A Helical Minibinder on the Surface of Ribonuclease H

The most distinctive feature of this site is a tryptophan on a helix of the target, with a second tryptophan one helical turn further along. Together they offer a broad, flat, greasy surface of a kind that proteins often use to hold a partner. The target is ribonuclease H from the beetle Zophobas morio, an enzyme family that cuts the RNA strand of RNA–DNA hybrids. The binder is a minibinder of 85 residues. Every structure and every gain or loss described here is a computational model's prediction, not an experimental observation.

Target sequence: MKHLWRFFAGVDTTQTTQTMSIYSTPVVVYADGSFRNKKCGIGVYFPGDKSFSSREVSKVIDHHKLTNQVAELAACINAIEIAQEVGIQHLEVRTDSQYVVNSMSKWIHQWKPKNWKKIGKNCDIENKDLIMKLDDLCASTKVDWVHIPRNANKKANDLAQKATKHL

Starting binder sequence: KARTLLRLLKRLSKRVKDEDAKDDLDDLIAMVQVPIDVETDIMTISEVMDIFDDQIGQALRDRDDEETKEIIREIKEEAREILAQ

Structure prediction before any mutation:
């Protein structure tokens, strides 16, 4: 689906883009990961209009290391991938993982110059593959990382935990 | 140092029964581990303790035994010492 925003970007886009930018807000997505019963489940929830209601995610993911942090990173990866599939260019990812928010908004600027290595060791940081994947995704989509408390992330949490239950 | 705080947080995590509080605590453990790995500043420790006090401390308030309460006191004291330099 093409948005009017792209048309205005093509015709004297400076003024029209600025006007629409004043009234545009990022699309919001809620992401949560859960590690229960030796499974990583992810939940992704786009609130609001019907065009996103079929884009909820509740599934188990597979990875060579299964931890709560892996589930949290994977949920955010999936959320951004969905946003890109539907052409969203500016996304606000809300997560209850301060680890994810700090990884992507602070620590990544220290990791990249150090070639993703732990200090004083010639070994990779934890979860390097998932963090590099998030970094690649953020090159194509503007992502704002927002930490929210767990009780504000209930829908995504329910989706992630539903995925890890029996059957 | 931050390694002592990390050890205390891990001890607390093993005793916590509430799975949501345990997940929040494991996330904080990861946030402490990164400063150790990359020598980031003490600002991350302040963020960790703000979250700990706000979200985890309330969940653990009157439901825990004396050993768990002592670990919580040690965590707060260690964090205070780190932040005071």

The two tryptophans are Trp107 and Trp111 of the target. Around them lie the target's Tyr99 and Gln98, then a polar stretch with Asn68, Gln69 and Glu72, and beyond it two basic residues, Arg36 and Arg150. On the other side, a loop carries Lys118, Ile119 and Lys121. The starting binder meets this surface mostly with its second helix. At one end of that helix, the binder's Glu19, Asp20, Asp23 and Asp24 form salt bridges with the target's arginines. In the middle, Ala30, Met31 and Val34 lie against Tyr99 and the tryptophans. At the far end, Asp37, Val38 and Glu39 reach the loop.

The first mutant combines Leu5Val and Asp23Asn. Binder residue 5, in the first helix, has no settled contact with the target. Binder Asp23, in the second helix, forms a salt bridge with target Arg36. Swap in Leu5Val and Asp23Asn and the binder ends up, by prediction, a far stronger binder, so this mutant becomes the current lead. The side chain of Asn23 now hydrogen-bonds to the backbone of target Phe35 and rests against Phe35 and Asn68. Nearby, binder Glu19 gains a hydrogen bond to the backbone of Asn37, and Asp27 trades Ser97 for Asn68 and Gln69, while Asp20 gives up Arg150. A neutral amide probably suits this polar spot better than a charge, though the two changes were not separated.

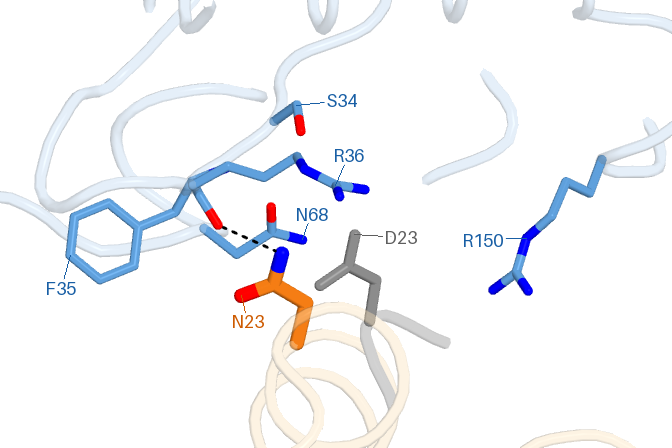
Asp23Asn in close-up, with the old side chain in gray, the new one in orange and target residues Phe35, Arg36 and Asn68 among those in blue. Here and below, any dashes link polar atoms that lie close in one sampled model; only those that persist from model to model count as bonds in the text.

The next mutant carries Ala30Glu and Gln55Ile. Binder Ala30, midway along the second helix, sits against target Gln69 and Tyr99; binder Gln55, in the third helix, only grazes Arg150. Under Ala30Glu and Gln55Ile, predicted affinity for the target goes down, and the current lead stays. Glu30 still lies against Gln69 and Tyr99, while Ile55 finds no settled contact. One likely reason is that the glutamate brings a charge to a place where the model shows no opposite charge to meet it.

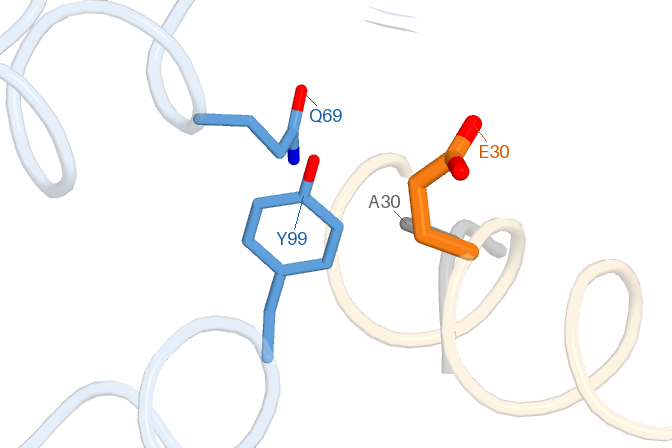
Ala30Glu in close-up, with target residues Gln69 and Tyr99.

Ala30Pro and Glu39Lys come together in the following mutant. Ala30 has the same neighbors as before, and binder Glu39, in the loop after the second helix, lies against target Ile119. The pair appears to impair binding to the target severely in the model, and the lead is kept. Pro30 touches Tyr99 and Trp107, and Lys39 has no settled contact. Binder Val38 and Ile42 pick up Ile119 and Lys106, but a backbone-to-backbone hydrogen bond between binder Asp37 and Ile119 is lost. Proline tends to disturb the middle of a helix, which may be part of the cause.

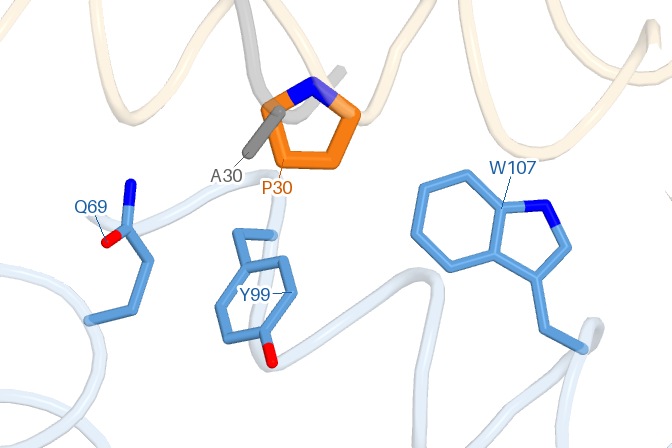
Ala30Pro in close-up, with target residues Gln69, Tyr99 and Trp107.

Asp37Leu and Glu39Gln alter the end of the same helix and the loop beyond. Binder Asp37 rests against target Lys118 and shares that backbone hydrogen bond with Ile119; Glu39 lies against Ile119. The modeled complex suggests that this mutant, versus the current lead, greatly loosens binding to the target, so it is not carried forward. Leu37 only brushes Lys121, and Gln39 has no settled contact, although Val38 moves onto Ile119. Leucine cannot offer the negative charge that aspartate holds near the target's lysines, which may explain some of the loss.

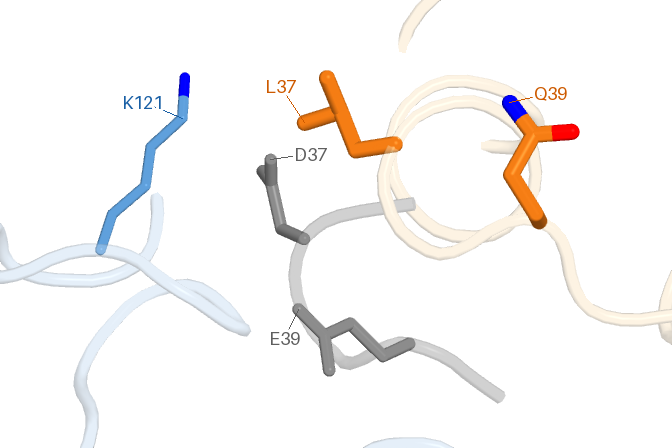
Asp37Leu and Glu39Gln in close-up, with the old binder laid onto the new pose and target residue Lys121 drawn.

Val34Leu and Glu39Met form the next mutant. Binder Val34, in the second helix, nestles against both target tryptophans, 107 and 111, and Glu39 again lies against Ile119. The double mutant behaves in the predictions as a badly compromised binder, and the current lead stands. The model does not settle on a trustworthy placement for this complex, so no new contacts can be read from it, and the contacts do not explain the result.

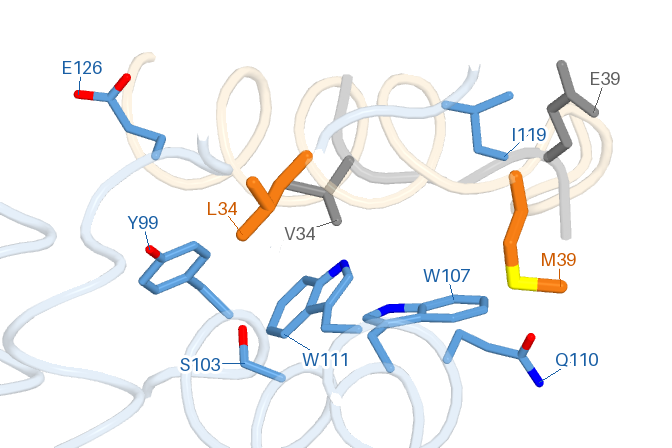
Val34Leu and Glu39Met in close-up, with Trp107, Trp111 and Ile119 among the target residues drawn.

Asp20Gln and Asn23Ile change two neighbors on the arginine side. Binder Asp20 forms a salt bridge with target Arg36, and Asn23 holds the backbone of Phe35 while touching Phe35 and Asn68. The combination is, by prediction, a large loss for binding, and the lead remains as it was. Here too the placement is uncertain, so the new contacts are unknown. Both changes do remove something the surface could use, since glutamine has no charge to pair with Arg36 and the isoleucine side chain cannot hydrogen-bond.

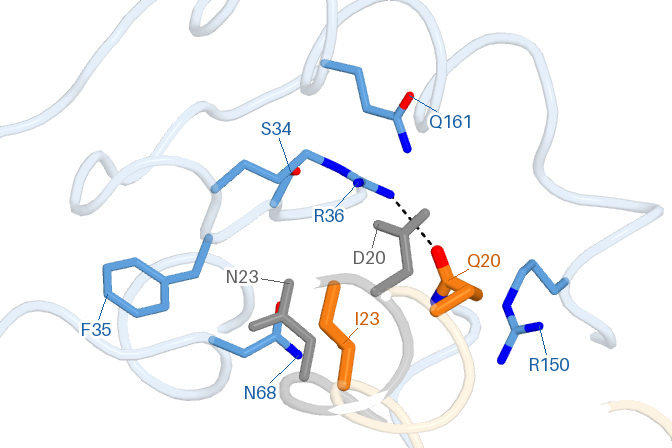
Asn23Ile and Asp20Gln in close-up, with Phe35, Arg36 and Asn68 among the target residues drawn.

In the next mutant the changes are Asp26Glu and Met31Ile. The backbone of binder residue 26 hydrogen-bonds to target Gln69, and the side chain of Met31 lies across Gln98, Tyr99, Asn102 and Trp107. Swap in both and the binder ends up a weaker binder in the model, so the current lead is retained. Glu26 makes only slight contact with Gln69, and Ile31 keeps Gln98, Tyr99 and Trp107 but loses Asn102. Isoleucine is shorter than methionine, which may account for the lost reach.

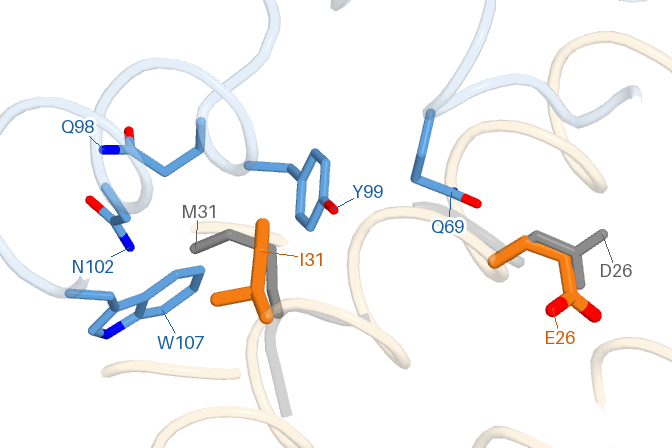
Met31Ile and Asp26Glu in close-up, with Gln69, Tyr99, Asn102 and Trp107 among the target residues drawn.

Asn23Ala and Pro35Leu follow. Asn23 makes its hydrogen bond to the backbone of target Phe35, and binder Pro35, near the end of the second helix, sits on Trp107. Under these two changes, predicted affinity goes down, and the mutant is set aside. The binder shifts on the surface. Ala23 only skims Asn68 and Arg150, and Leu35 has no settled contact. Asp20 regains Arg150 and Asp26 bonds to Asn68, but Glu19 loses Asn37, and Asp27 returns to Ser97 from Asn68 and Gln69. Alanine is too small and too plain to replace what asparagine does here, a likely part of the story.

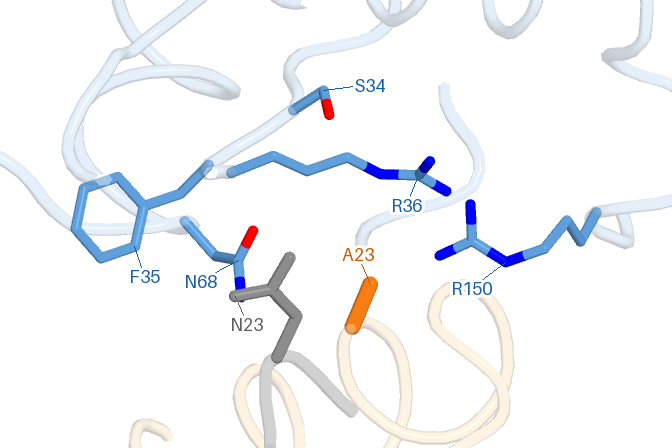
Asn23Ala in close-up, with Phe35, Asn68 and Arg150 among the target residues drawn.

Val38Leu and Glu47Gln are next. Binder Val38, at the end of the second helix, touches target Trp111; binder Glu47, in the third helix, has no settled contact in the current lead. Together the changes appear to improve binding to the target, by the model's estimate, and this mutant becomes the new current lead. Leu38 lies against Trp107 and Gln110 instead of Trp111, Gln47 still touches nothing steadily, and the backbone hydrogen bond between Asp37 and Ile119 disappears. Leucine's larger greasy side chain may suit the tryptophan surface, but the pair was not tested apart.

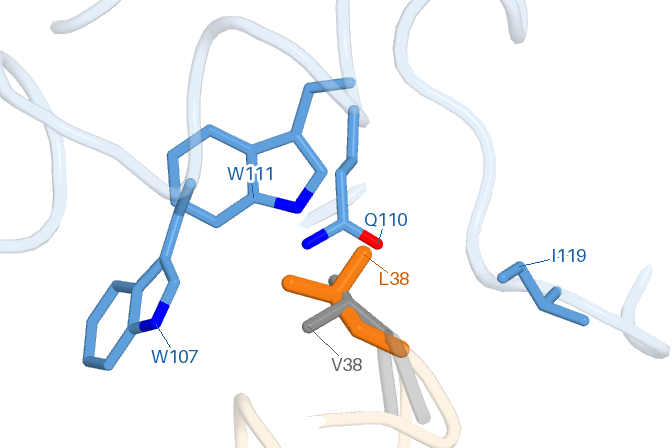
Val38Leu in close-up, with target residues Trp107, Gln110, Trp111 and Ile119.

Asp54Asn and Gln58Lys both fall in the binder's third helix, where neither original residue has a settled contact with the target. The modeled complex suggests that the pair, versus the current lead, leaves binding to the target about the same, so the lead is unchanged. The new residues touch nothing steadily either, which fits the flat result.

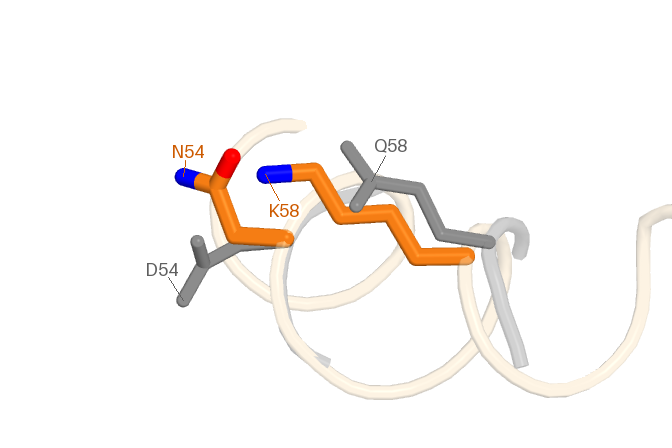
Asp54Asn and Gln58Lys in close-up, with no target residue near enough to be drawn.

Glu19Gly and Asp37Arg change the two ends of the second helix. Binder Glu19 rests on target Arg36 and hydrogen-bonds to the backbone of Asn37, while Asp37 now lies only lightly near Lys118, Ile119 and Lys121. This mutant behaves as a severely compromised binder in the predictions, and the current lead holds. Gly19 hardly meets Arg36, and Arg37 sits close to Lys118. Asp20 gains a hydrogen bond to Gln161, and Leu38 exchanges Gln110 for Trp111. Placing one positive charge beside another is a plausible source of trouble.

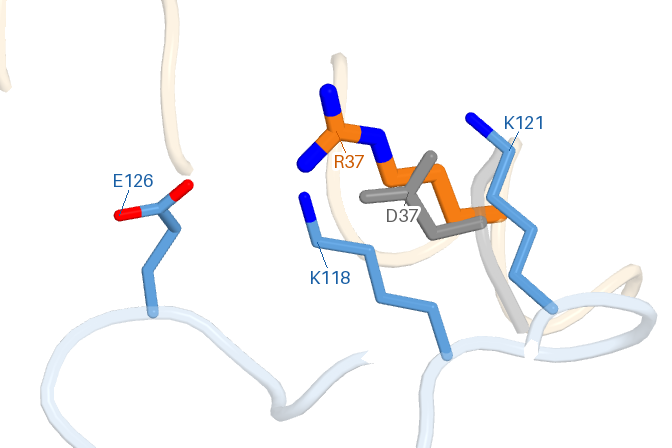
Asp37Arg in close-up, with target residues Lys118, Lys121 and Glu126.

Asn23Ile returns, this time with Asp27Thr. Asn23 has its contacts with target Phe35 and Asn68, and binder Asp27 hydrogen-bonds to Asn68 and Gln69, though it also lies near the like charge of Glu72. The double mutant is a large loss for binding in the model and is not adopted. Ile23 keeps only Asn68, and Thr27 just grazes Gln69 and Tyr99. Glu19 loses its bond to Asn37, while Asp37 settles on Lys118. The lost hydrogen bonds probably outweigh any relief from removing a charge near Glu72.

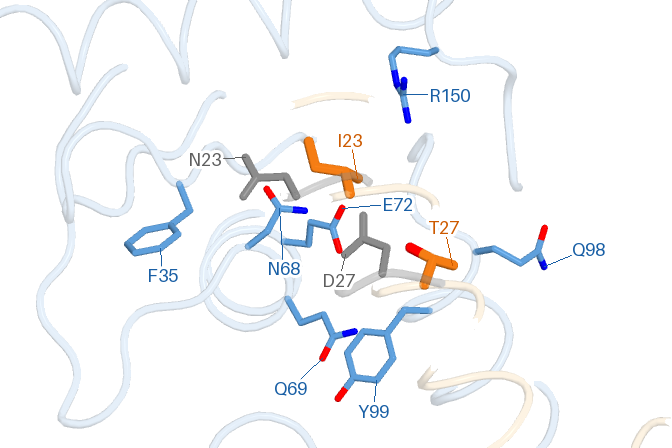
Asn23Ile and Asp27Thr in close-up, with Phe35, Asn68, Gln69 and Glu72 among the target residues drawn.

Asn23Leu is paired with Glu39Gly. The old residues are the asparagine bound to the backbone of target Phe35 and the glutamate lying against Ile119. Swap in both and the binder ends up a far weaker binder, as predicted, leaving the lead in place. Leu23 has only glancing contacts, with Asn68, Glu72, Asp96 and Arg150, and Gly39 scarcely meets Ile119. Asp37 regains Lys118 and its backbone bond to Ile119, and Leu38 adds Trp111, but Glu19 loses Asn37 and Met31 loses Trp107. Leucine, like isoleucine, has no polar group to replace the amide, a probable contributor.

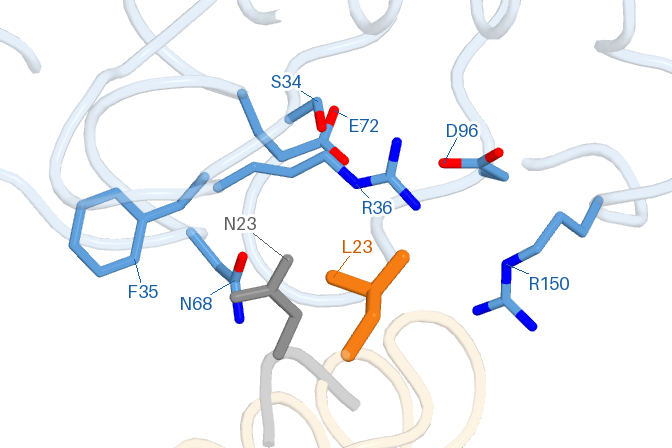
Asn23Leu in close-up, with Phe35, Asn68, Glu72 and Asp96 among the target residues drawn.

Asn23Ile appears once more, now with Ala30Phe. Asn23 has its usual partners, and Ala30 lies against target Gln69 and Tyr99. Under these changes, predicted affinity for the target drops sharply, and the current lead stays. Ile23 touches Asn68 alone. Phe30 keeps Gln69 and Tyr99 and adds Glu126, but the hydrogen bonds from Glu19 to Asn37, from the backbone of Asp26 to Gln69 and from Asp27 to Asn68 are all lost. Phenylalanine is far bulkier than alanine and may push the helix out of its best fit.

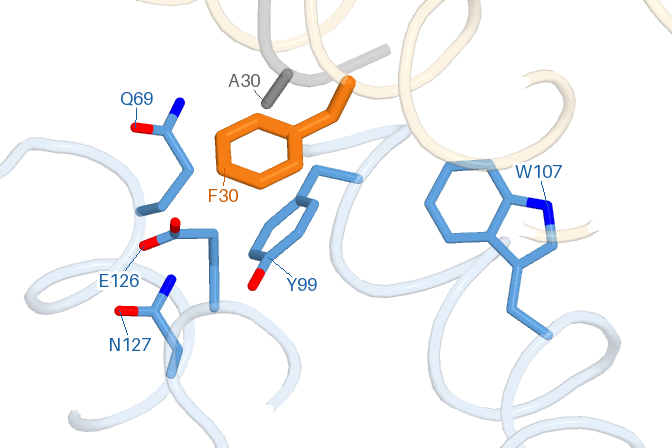
Ala30Phe in close-up, with Gln69, Tyr99, Trp107 and Glu126 among the target residues drawn.

Glu19Met and Ala30Glu are the changes in the next mutant. Glu19 rests on target Arg36 and bonds to the backbone of Asn37; Ala30 sits against Gln69 and Tyr99. The pair appears to impair binding to the target greatly, again by prediction, and the lead is kept. Met19 leans on Phe35 instead, Glu30 keeps only Tyr99, and the backbone bond from Asp26 to Gln69 is gone. Methionine cannot supply the negative charge that glutamate holds beside Arg36, a likely part of the loss.

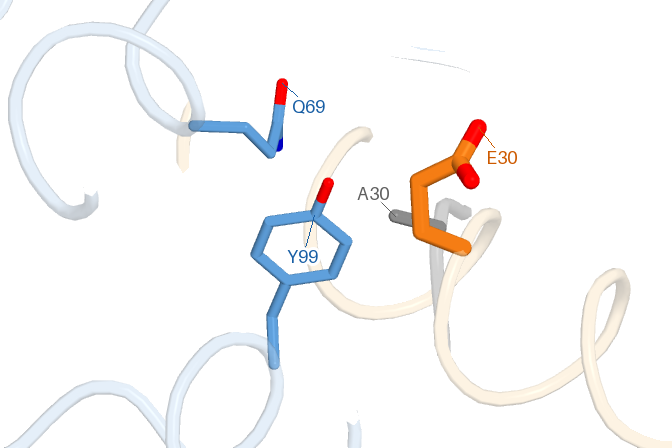
Ala30Glu in close-up, with target residues Gln69 and Tyr99.

The best design overall is therefore the current lead formed by Val38Leu and Glu47Gln on top of Leu5Val and Asp23Asn. It is predicted to bind far more strongly than the starting design.

Final binder sequence: KARTVLRLLKRLSKRVKDEDAKNDLDDLIAMVQVPIDLETDIMTISQVMDIFDDQIGQALRDRDDEETKEIIREIKEEAREILAQ

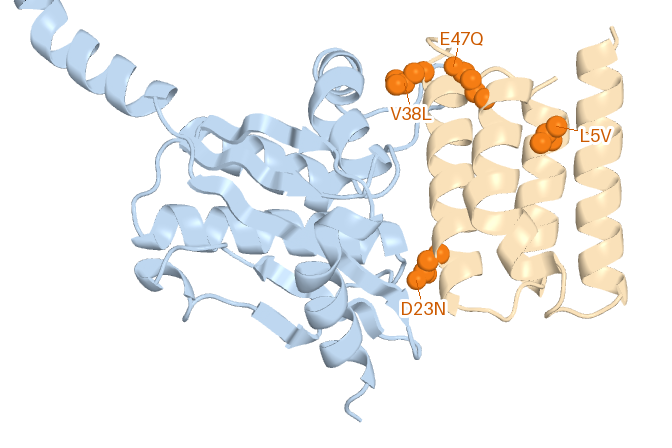
The whole final complex, with the target in pale blue, the binder in pale orange and the side chains that differ from the start shown as orange spheres.

What this target wants, as far as the predictions go, is one well-fitted helix with a different character along its length. Toward Arg36 and Arg150, they favor acidic side chains at binder positions 19, 20 and 24, although 24 was never varied. At position 23 they favor asparagine, whose side chain can reach the backbone of Phe35; alanine, leucine and isoleucine all accompany losses there, always alongside a second change. Position 27 seems best as an aspartate bonded to Asn68 and Gln69. Position 30 calls for a small residue: glutamate, proline and phenylalanine all coincide with weaker predicted binding. Against Tyr99 and the tryptophans, the predictions favor keeping Met31, Val34 and Pro35, with leucine at 38. Near the lysine loop they favor aspartate at 37, and glutamate at 39 over the four replacements tried. The things to avoid are positive charge near Lys118, greasy side chains at position 23, and bulk or charge at position 30. Since nearly every change at the interface came with another, these are leanings for each position rather than proven rules.